Biochemist: A valine beside a glutamate on a helix marks this site on a putative Se/S carrier protein-like domain-containing protein from Bacillota. The binder is an antibody Fv, numbered sequentially along each chain.

The target is: MADPMPVTDYYVLFFSHTSGMALYEFVRQRGIRVRISPAPRAATSCCGMSLLVEQRELEAVKACIEVSGIEIDKIVLLPRQIDPMRHKFC

The starting binder is: VH: EVQLVESGGGLVQPGGSLRLSCAASGFTSDEPYWHWVRQAPGKGLEWVASIFPSVNFQSYADSVKGRFTISADTSKNTAYLQMNSLRAEDTAVYYCARYDLNLEVIGSGIYFEYWGQGTLVTVSS VL: DIQMTQSPSSLSASVGDRVTITCRASQSVSSNFAWYQQKPGKAPKLLIYSASTLQSGVPSRFSGSRSGTDFTLTISSLQPEDFATYYCQQRYGFTYTFGQGTKVEIK

Modelled complex:
């Protein structure tokens, strides 16, 4: 009955690769750790790119979204996806 | 009750300097974003500078870049505008404005939610 | 650079009139648009943010809307206390741009 809780991460989803890369660069320039990751299969956006954000960085990433004014689709909390290789950008 | 109070305005000669202060009281948020907006006599509003302490970022209007510096002291709940190399066209009422980031609501944008009463800066020979 | 063209520059209206003020942005940054009210001798006050969301404490006679790069502030029934200058504001990148203002005078 008691399965272990899955490891979960936050994904920032975008409508375009351009917005995703712009936010990635802004966040990185602030010294905040995030990773480019394939968008989860549940995503409905046209771009397969997302930013993978650990919980401890989430508040700082949210602040960067507001400060940069870069449009995002949404932030989702999902079970961590195992990806031995990074996927191509959109 | 929340309040923003600007100070440090006055008369200064061209090429001179002034430092404006904006003291906040009554706020409960620890995520303040600060803005300076100016208004020349009989004219409209002009954004001058913003500071976003939680992400260590500042931005400036092109008209003031290299001459003005915005800063904040979180422990004193106070923002500052250092104005150097002042020109006649910098004559204005300078307003402090503030936005308190709400981390539960993202994507709504940053707006000038609270305003002080303004402080007059006159740059004249 | 973003420019905000606000029209009209001034208007006179009677109490009870419907008043409409428009701003056109030269480019759109879709999420950051606001309206401010400024009474003579006072600081501006935020009325509407996110193009159409009413700030707390603002009377329901105020509303905002967007169509593409055109943004509209409407006062459904003008009141004496609505005599003021109204400014639109849009963000582009890390900068903010105000419209030139619309002065509303009560007859």
């Amino acid at each position: 009955m008691a399965d272990p809780m899955p490891v979960t991460d936050y994904y920032v989803l975008f409508f375009s690769h351009t917005s995703g890369m712009a936010l990635y660069e802004f966040v990185r320039q602030r010294g905040i750790r995030v990773r480019i990751s394939p968008a989860p299969r549940a995503a409905t956006s046209c771009c397969g790119m997302s930013l993978l954000v650990e919980q401890r960085e989430l508040e700082a990433v949210k602040a960067c979204i507001e400060v940069s004014g870069i449009e995002i689709d949404k932030i989702v909390l999902l079970p961590r996806q195992i990806d031995p290789m990074r996927h191509k950008f959109c | 009750e929340v309040q923003l109070v600007e100070s440090g305005g006055g008369l200064v000669q061209p090429g001179g300097s002034l430092r404006l202060s904006c003291a906040a009281s009554g706020f409960t948020s620890d995520e303040p974003y600060w803005h300076w907006v100016r208004q020349a006599p009989g004219k409209g509003l002009e954004w001058v500078a913003s500071i976003f302490p939680s992400v260590n970022f500042q931005s400036y209007a092109d008209s003031v870049k290299g001459r003005f510096t915005i800063s904040a002291d979180t422990s004193k709940n106070t923002a500052y505008l250092q104005m150097n190399s002042l020109r006649a066209e910098d004559t204005a009422v300078y307003y402090c404005a503030r936005y308190d980031l709400n981390l539960e609501v993202i994507g709504s944008g940053i707006y000038f939610e609270y305003w002080g009463q303004g402080t007059l800066v006159t740059v004249s020979s | 650079d973003i420019q905000m063209t606000q029209s009209p520059s001034s208007l006179s209206a009677s109490v009870g009139d419907r008043v409409t003020i428009t701003c056109r942005a030269s480019q759109s940054v879709s999420s950051n648009f606001a309206w401010y009210q400024q009474k003579p001798g006072k600081a501006p006050k935020l009325l509407i943010y996110s193009a159409s969301t009413l700030q707390s404490g603002v009377p329901s006679r105020f509303s905002g809307s967007r169509s593409g790069t055109d943004f509209t502030l409407t006062i459904s029934s003008l009141q004496p206390e609505d005599f003021a200058t109204y400014y639109c504001q849009q963000r582009y990148g890390f900068t903010y741009t105000f419209g030139q203002g619309t002065k509303v005078e009560i007859k």

How do they meet?

Structural biologist: Target Val67 is surrounded by heavy Tyr33, Phe52, Val55, Phe57 and Ile110, and light Phe94. Heavy CDR3 follows the target helix from Glu59 onward, while light Arg91 hydrogen-bonds to its backbone. Every structure, gain and loss here is a computational estimate, not a measurement.

Biochemist: I'm thinking about heavy V105K in CDR3, where the valine only grazes target Glu66. Is it worth it?

Structural biologist: Probably not; binding is predicted to fall sharply. The mutant has no reliable pose, and losing so faint a contact doesn't explain that.

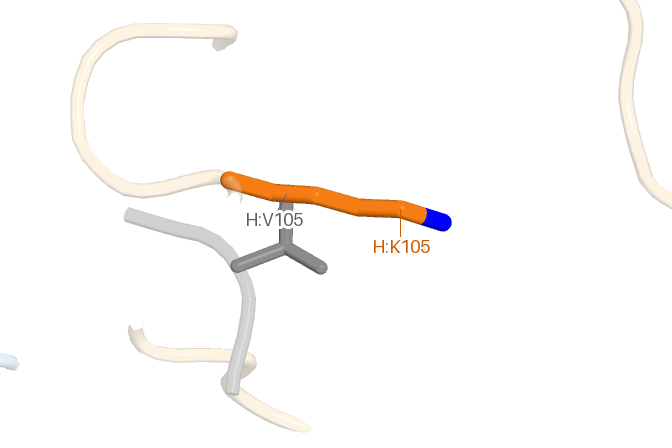
Heavy V105K is shown with the old side chain gray and the new orange; target residues, blue in the close-ups, are too distant to appear here. In every panel, a dashed line is a polar contact in that particular model; only those that persist from model to model count as bonds in the text.

Biochemist: Heavy Tyr33 in CDR1 rests on target Val67, and light Phe94 in CDR3 covers target Phe26, Val67 and Ser68. Does heavy Y33A with light F94N enhance affinity over the parent sequence?

Structural biologist: No, predicted affinity is greatly diminished, and no clear binding mode emerges. Removing both rings may leave the target valine poorly covered, though neither swap can be blamed alone.

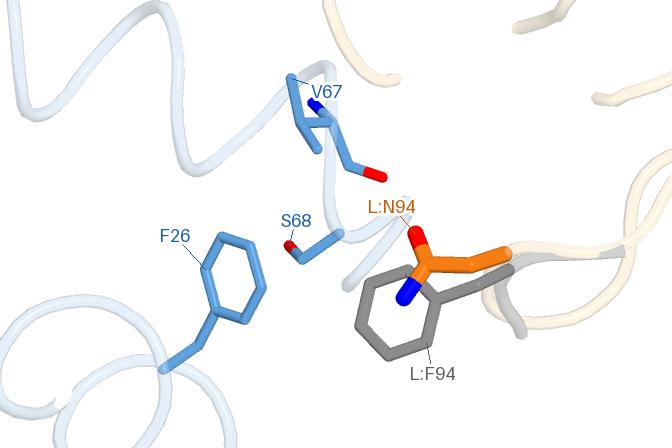
Light F94N, overlaid on the parent's pose, appears with target Phe26, Val67 and Ser68.

Biochemist: Heavy Phe52 in CDR2 touches target Val67. Heavy Leu103 in CDR3 lies against target Glu59 and Lys62, with a backbone hydrogen bond to the latter. Do F52H and L103K together make a better binder?

Structural biologist: No, a much poorer one is predicted, with uncertain placement. Both swaps make hydrophobic contacts more polar, and the new lysine might repel target Lys62.

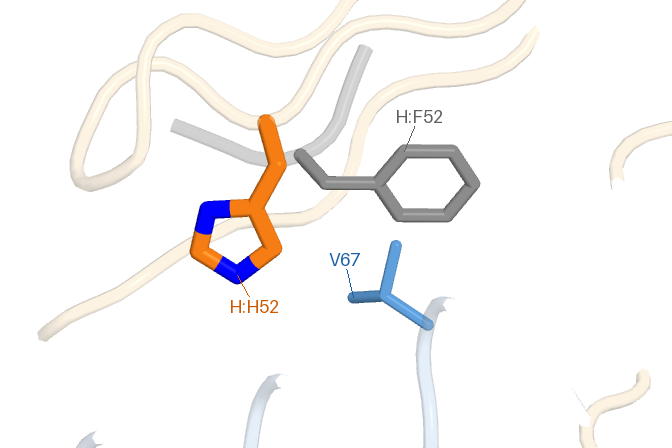
Heavy F52H, overlaid on the parent's pose, appears with target Val67.

Biochemist: What would you expect from heavy L103G alone, removing that side chain from target Glu59 and Lys62?

Structural biologist: Expect far weaker binding. No dependable pose remains. Leucine probably rests against the hydrocarbon stems of those charged residues, whereas glycine offers no such surface and may loosen the loop.

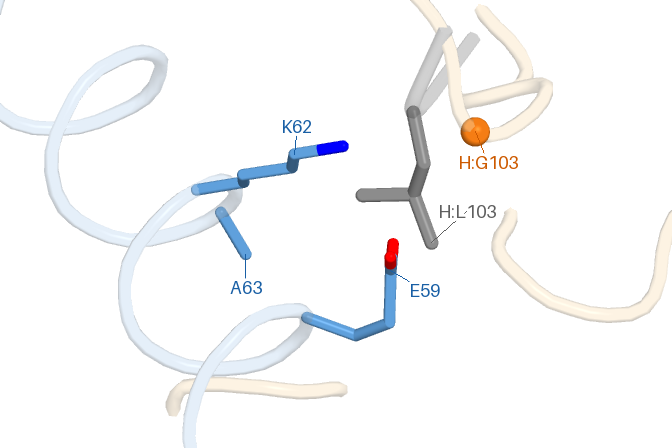
Heavy L103G is shown with target Glu59, Lys62 and Ala63.

Biochemist: Is heavy L101F with light F94I worth trying? The CDR3 leucine meets target Ala63 and Glu66, and the light-chain ring meets target Phe26, Val67 and Ser68.

Structural biologist: Probably not; a large loss is predicted, without a trustworthy complex. Enlarging one side chain while shrinking and branching the other could spoil the fit, even though both stay hydrophobic.

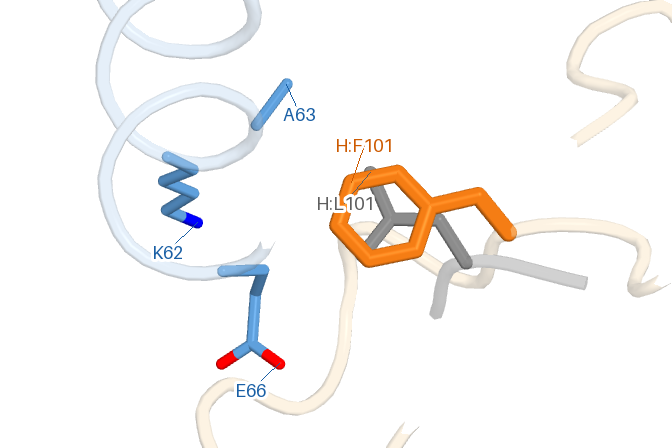
Heavy L101F is shown with target Lys62, Ala63 and Glu66.

Biochemist: Do heavy F52Y and I106R enhance affinity? The phenylalanine touches target Val67, and the CDR3 isoleucine sits among target Lys62, Ile65 and Glu66.

Structural biologist: No, computed affinity is much diminished, and the pose is unresolved. Arginine may sit badly beside target Lys62 and Ile65, but this pairing can't separate its effect from the tyrosine's.

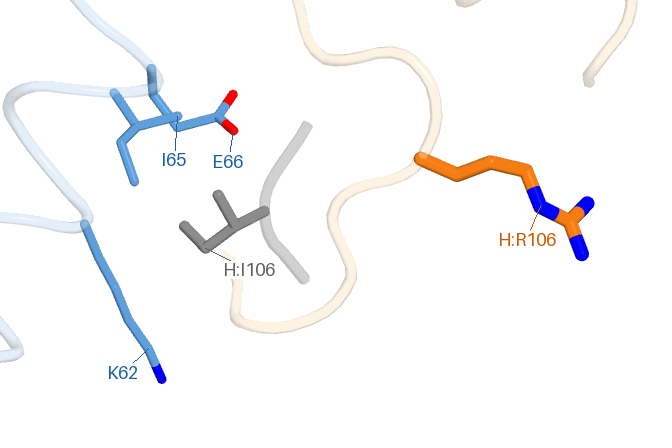
Heavy I106R, overlaid on the parent's pose, appears with target Lys62, Ile65 and Glu66.

Biochemist: Heavy V55K with I106K replaces that same isoleucine and a CDR2 valine touching target Ala63, Cys64 and Val67. Is this a better binder?

Structural biologist: No, it's predicted to be far poorer, with no convincing placement. Burying charges where hydrophobic side chains sit is probably costly, since they must shed water.

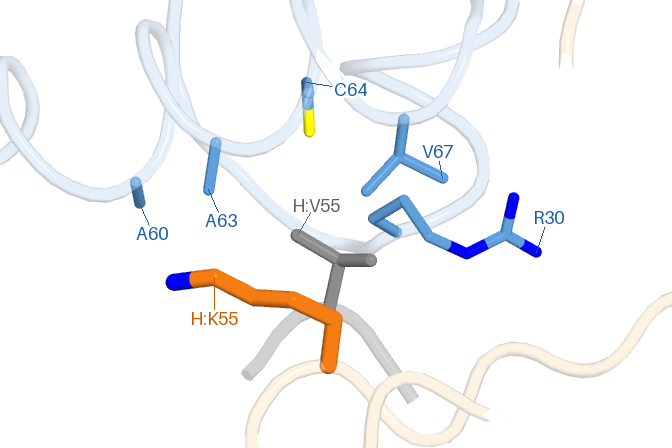
Heavy V55K, overlaid on the parent's pose, appears with target Arg30, Ala60, Ala63, Cys64 and Val67.

Biochemist: Heavy Ile110 leans on target Glu66 and Val67, whose backbone light Arg91 hydrogen-bonds. What would you expect from heavy I110F with light R91K, both in CDR3 loops?

Structural biologist: Expect much weaker binding. The mutant can't be placed with any certainty. The shorter lysine may miss those bonds, or the ring may crowd the helix end.

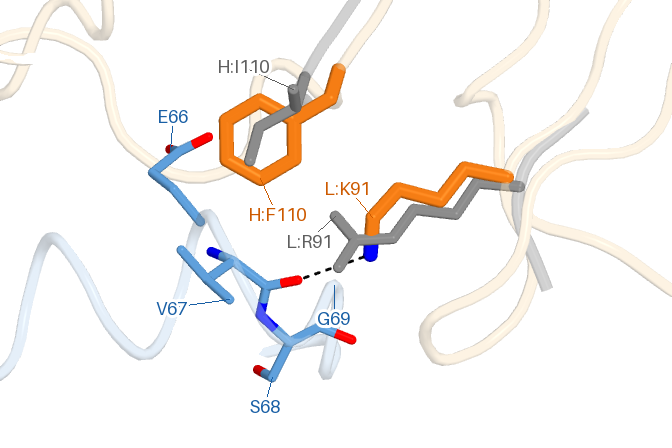
Light R91K and heavy I110F are shown with target Glu66, Val67, Ser68 and Gly69.

Biochemist: How about heavy S54G with light F94T? The CDR2 serine skims target Ala63, and the phenylalanine still covers target Phe26, Val67 and Ser68. Worth it?

Structural biologist: Probably, yes. A gain in binding is predicted, so both swaps enter the parent sequence. Heavy Gly54 has no lasting target contact, and light Thr94 keeps only target Ser68. Heavy Phe52 gains target Ala63, which heavy Val55 and Leu101 release; heavy Val55 also leaves target Val67. The loops may settle more comfortably, but the contacts don't clearly explain the gain or credit either swap.

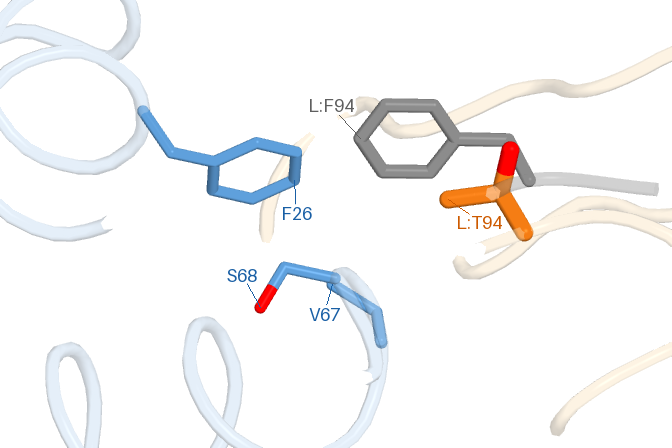
Light F94T is shown with target Phe26, Val67 and Ser68.

Biochemist: Heavy Leu101 and Ile110 now both rest on target Glu66. Does L101F with I110Y enhance affinity over this parent sequence?

Structural biologist: No, modelled affinity is strongly diminished. Heavy Phe101 reaches target Ala63 and Glu66, but heavy Tyr110 merely brushes target Gly69, and heavy Ile106 loses target Glu66. Heavy Phe57 gains target Arg30, and light Arg91 presses against target Val67. The added bulk may displace heavy CDR3 despite those new contacts.

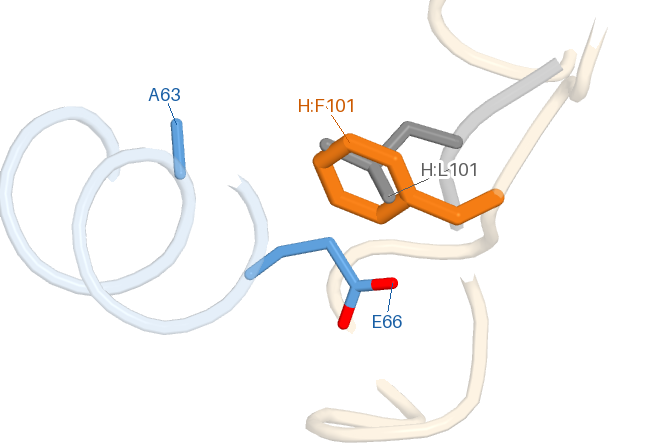
Heavy L101F is shown with target Ala63 and Glu66.

Biochemist: Heavy Val55 currently touches target Cys64. Is the V55P version a better binder?

Structural biologist: No, it's a far poorer one in the predictions. Proline just grazes target Arg30, which heavy Phe57 now contacts. Heavy Ile110 loses target Glu66, and heavy Glu31 approaches the like-charged target Glu59. Proline's restricted backbone may reshape CDR2 and shift the binder.

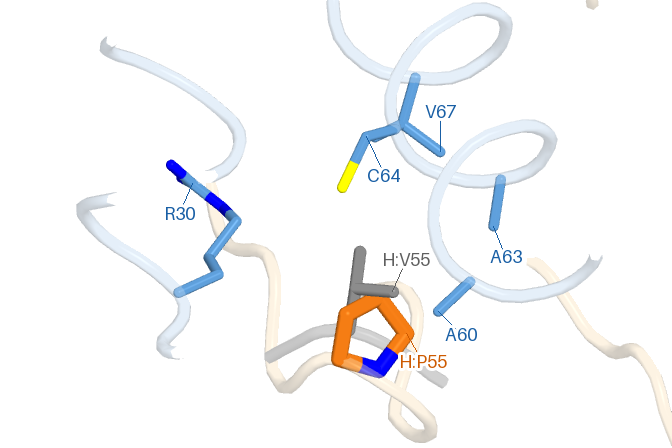
Heavy V55P is shown with target Arg30, Ala60, Ala63, Cys64 and Val67.

Biochemist: In the CDR3 loops, heavy Gly107 makes a backbone hydrogen bond to target Glu66, and light Gly93 skims target Ser68 and Gly69. What would you expect from heavy G107T with light G93D?

Structural biologist: Expect a steep drop in binding. No well-defined complex emerges. Threonine may distort a turn that needs glycine's flexibility, though the added negative charge could also contribute.

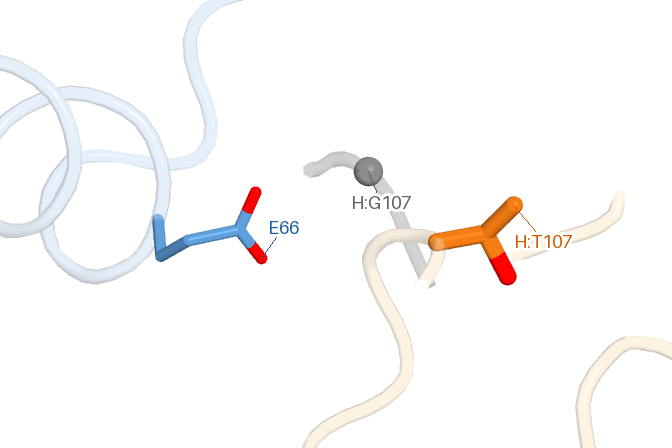
Heavy G107T, overlaid on the parent's pose, appears with target Glu66.

Biochemist: Is heavy G107T worth pairing with light T94V instead? That changes the same glycine at target Glu66 and the threonine against target Ser68.

Structural biologist: Probably not; binding is predicted to fall heavily, again without a settled pose. The shared glycine swap is the natural suspect, but it isn't isolated, and valine also removes a hydroxyl beside the target serine.

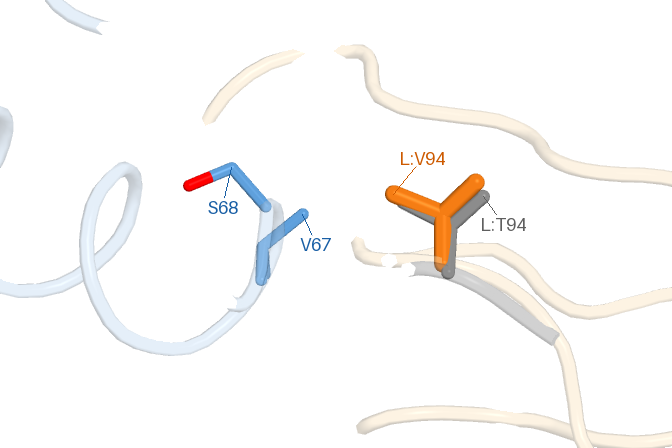
Light T94V is shown with target Val67 and Ser68.

Biochemist: Heavy Phe52 contacts target Ala63 and Val67, while light Gly93 brushes target Ser68 and Gly69. Does heavy F52Y with light G93L enhance affinity?

Structural biologist: Yes, predicted affinity is enhanced, and both swaps carry forward. Tyrosine keeps the ring's contacts, and leucine lightly spans target Val67 through Ile70. Heavy Phe57 gains target Arg30 and heavy Leu101 regains target Ala63, although heavy Ile110 loses target Glu66 and heavy Glu31 nears target Glu59. Broader coverage may help, but I can't divide the credit. Tyrosine's acceptance here points toward heavy I106R as the trouble in their earlier pairing.

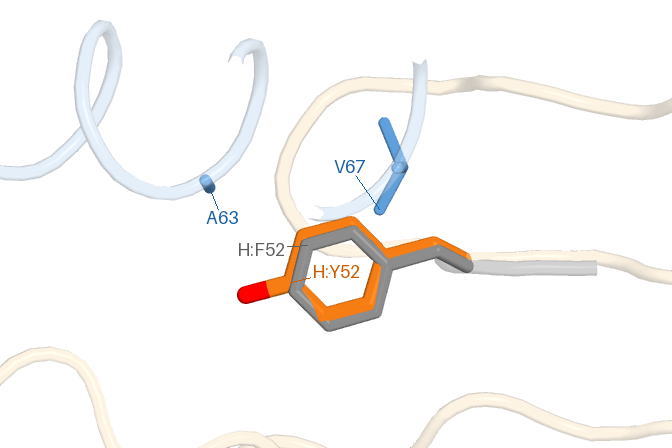
Heavy F52Y is shown with target Ala63 and Val67.

Biochemist: Light Arg91 still hydrogen-bonds to the backbone of target Glu66 and Val67. Is the R91Q mutant a better binder than the parent sequence?

Structural biologist: No, it's predicted to be poorer. Glutamine keeps the bond to target Glu66 but loses that to Val67, while heavy Ile110 recovers target Glu66. Arginine's long reach and broad, positive tip probably suit the carbonyls exposed at a helix end.

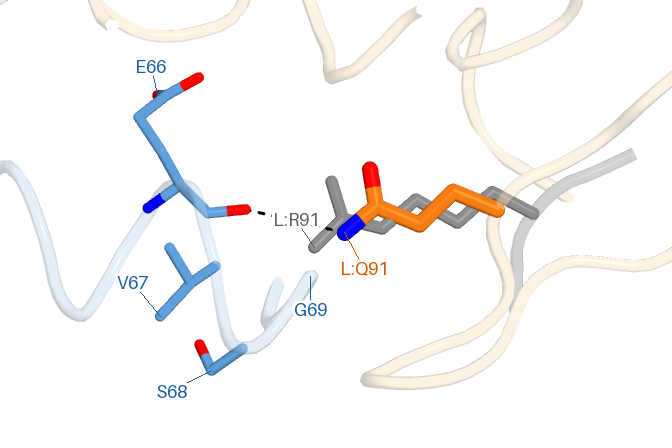
Light R91Q is shown with target Glu66, Val67, Ser68 and Gly69.

Biochemist: What would you expect from heavy E31K in CDR1, where the glutamate lies near target Glu59?

Structural biologist: Expect stronger binding, probably, and the swap joins the parent sequence. Lysine rests against target Glu59. Replacing repulsion with a complementary charge is the likely reason, although no salt bridge is evident.

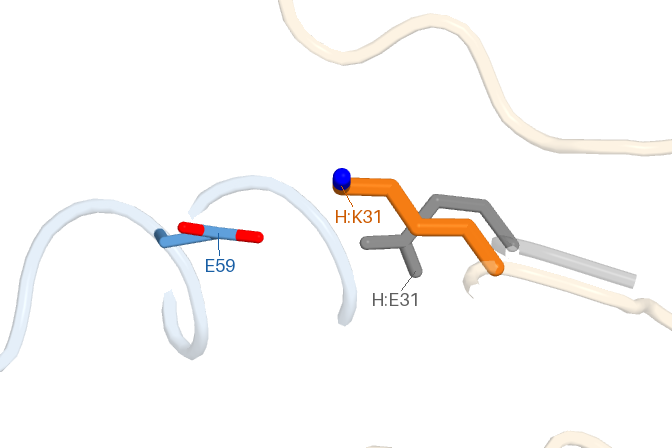
Heavy E31K is shown with target Glu59.

Biochemist: I'm thinking about light T94W, replacing the threonine against target Ser68. Is it worth it?

Structural biologist: Probably not; a large fall in binding is predicted. Tryptophan contacts target Val67 and bonds to it backbone to backbone, but heavy CDR2 rearranges. Heavy Tyr52 leaves target Val67 and hydrogen-bonds to target Glu59, heavy Phe57 trades target Phe26 for Ile32 and Cys64, and heavy Val55 loses target Cys64. The large ring seems to displace its neighbours.

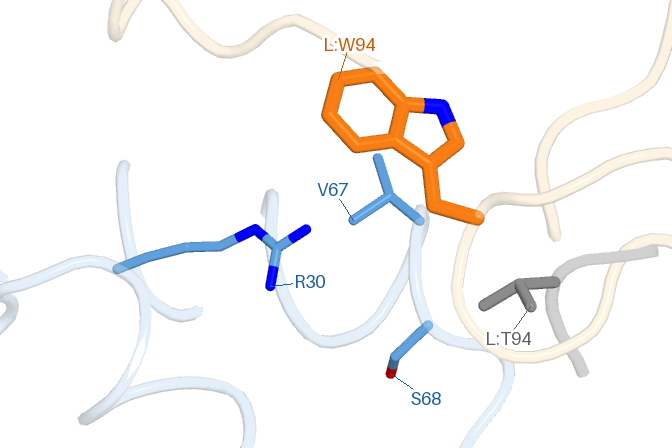
Light T94W is shown with target Arg30, Val67 and Ser68.

Biochemist: Which design comes out best overall?

Structural biologist: The one carrying heavy E31K, F52Y and S54G with light G93L and F94T. It is predicted to bind far better than the start, with a well-defined interface.

Its sequence is: VH: EVQLVESGGGLVQPGGSLRLSCAASGFTSDKPYWHWVRQAPGKGLEWVASIYPGVNFQSYADSVKGRFTISADTSKNTAYLQMNSLRAEDTAVYYCARYDLNLEVIGSGIYFEYWGQGTLVTVSS VL: DIQMTQSPSSLSASVGDRVTITCRASQSVSSNFAWYQQKPGKAPKLLIYSASTLQSGVPSRFSGSRSGTDFTLTISSLQPEDFATYYCQQRYLTTYTFGQGTKVEIK

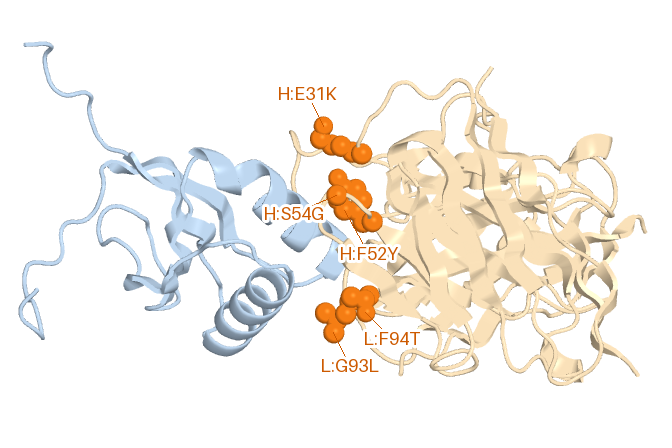
The whole final complex shows the target pale blue and the binder pale orange, with side chains that differ from the start as orange spheres.

Biochemist: So what does this target want from a binder?

Structural biologist: The predictions favor aromatic rings at heavy 33, 52 and 57 around target Val67, with aliphatic side chains at heavy 55, 101, 103 and 106 along the helix. They favor keeping heavy Gly107 for its backbone bond to target Glu66, and light Arg91 for the backbone at the helix end. Lysine suits heavy 31, opposite target Glu59, and the modest threonine fits light 94, beside target Ser68.

They argue against proline at heavy 55, glycine at heavy 103, lysine at heavy 105, glutamine at light 91 and tryptophan at light 94. Paired swaps also suggest avoiding charges at the hydrophobic contacts and rings at heavy 101 and 110, though that evidence is less direct. Preserving the fit around the target valine appears to matter more than adding contacts.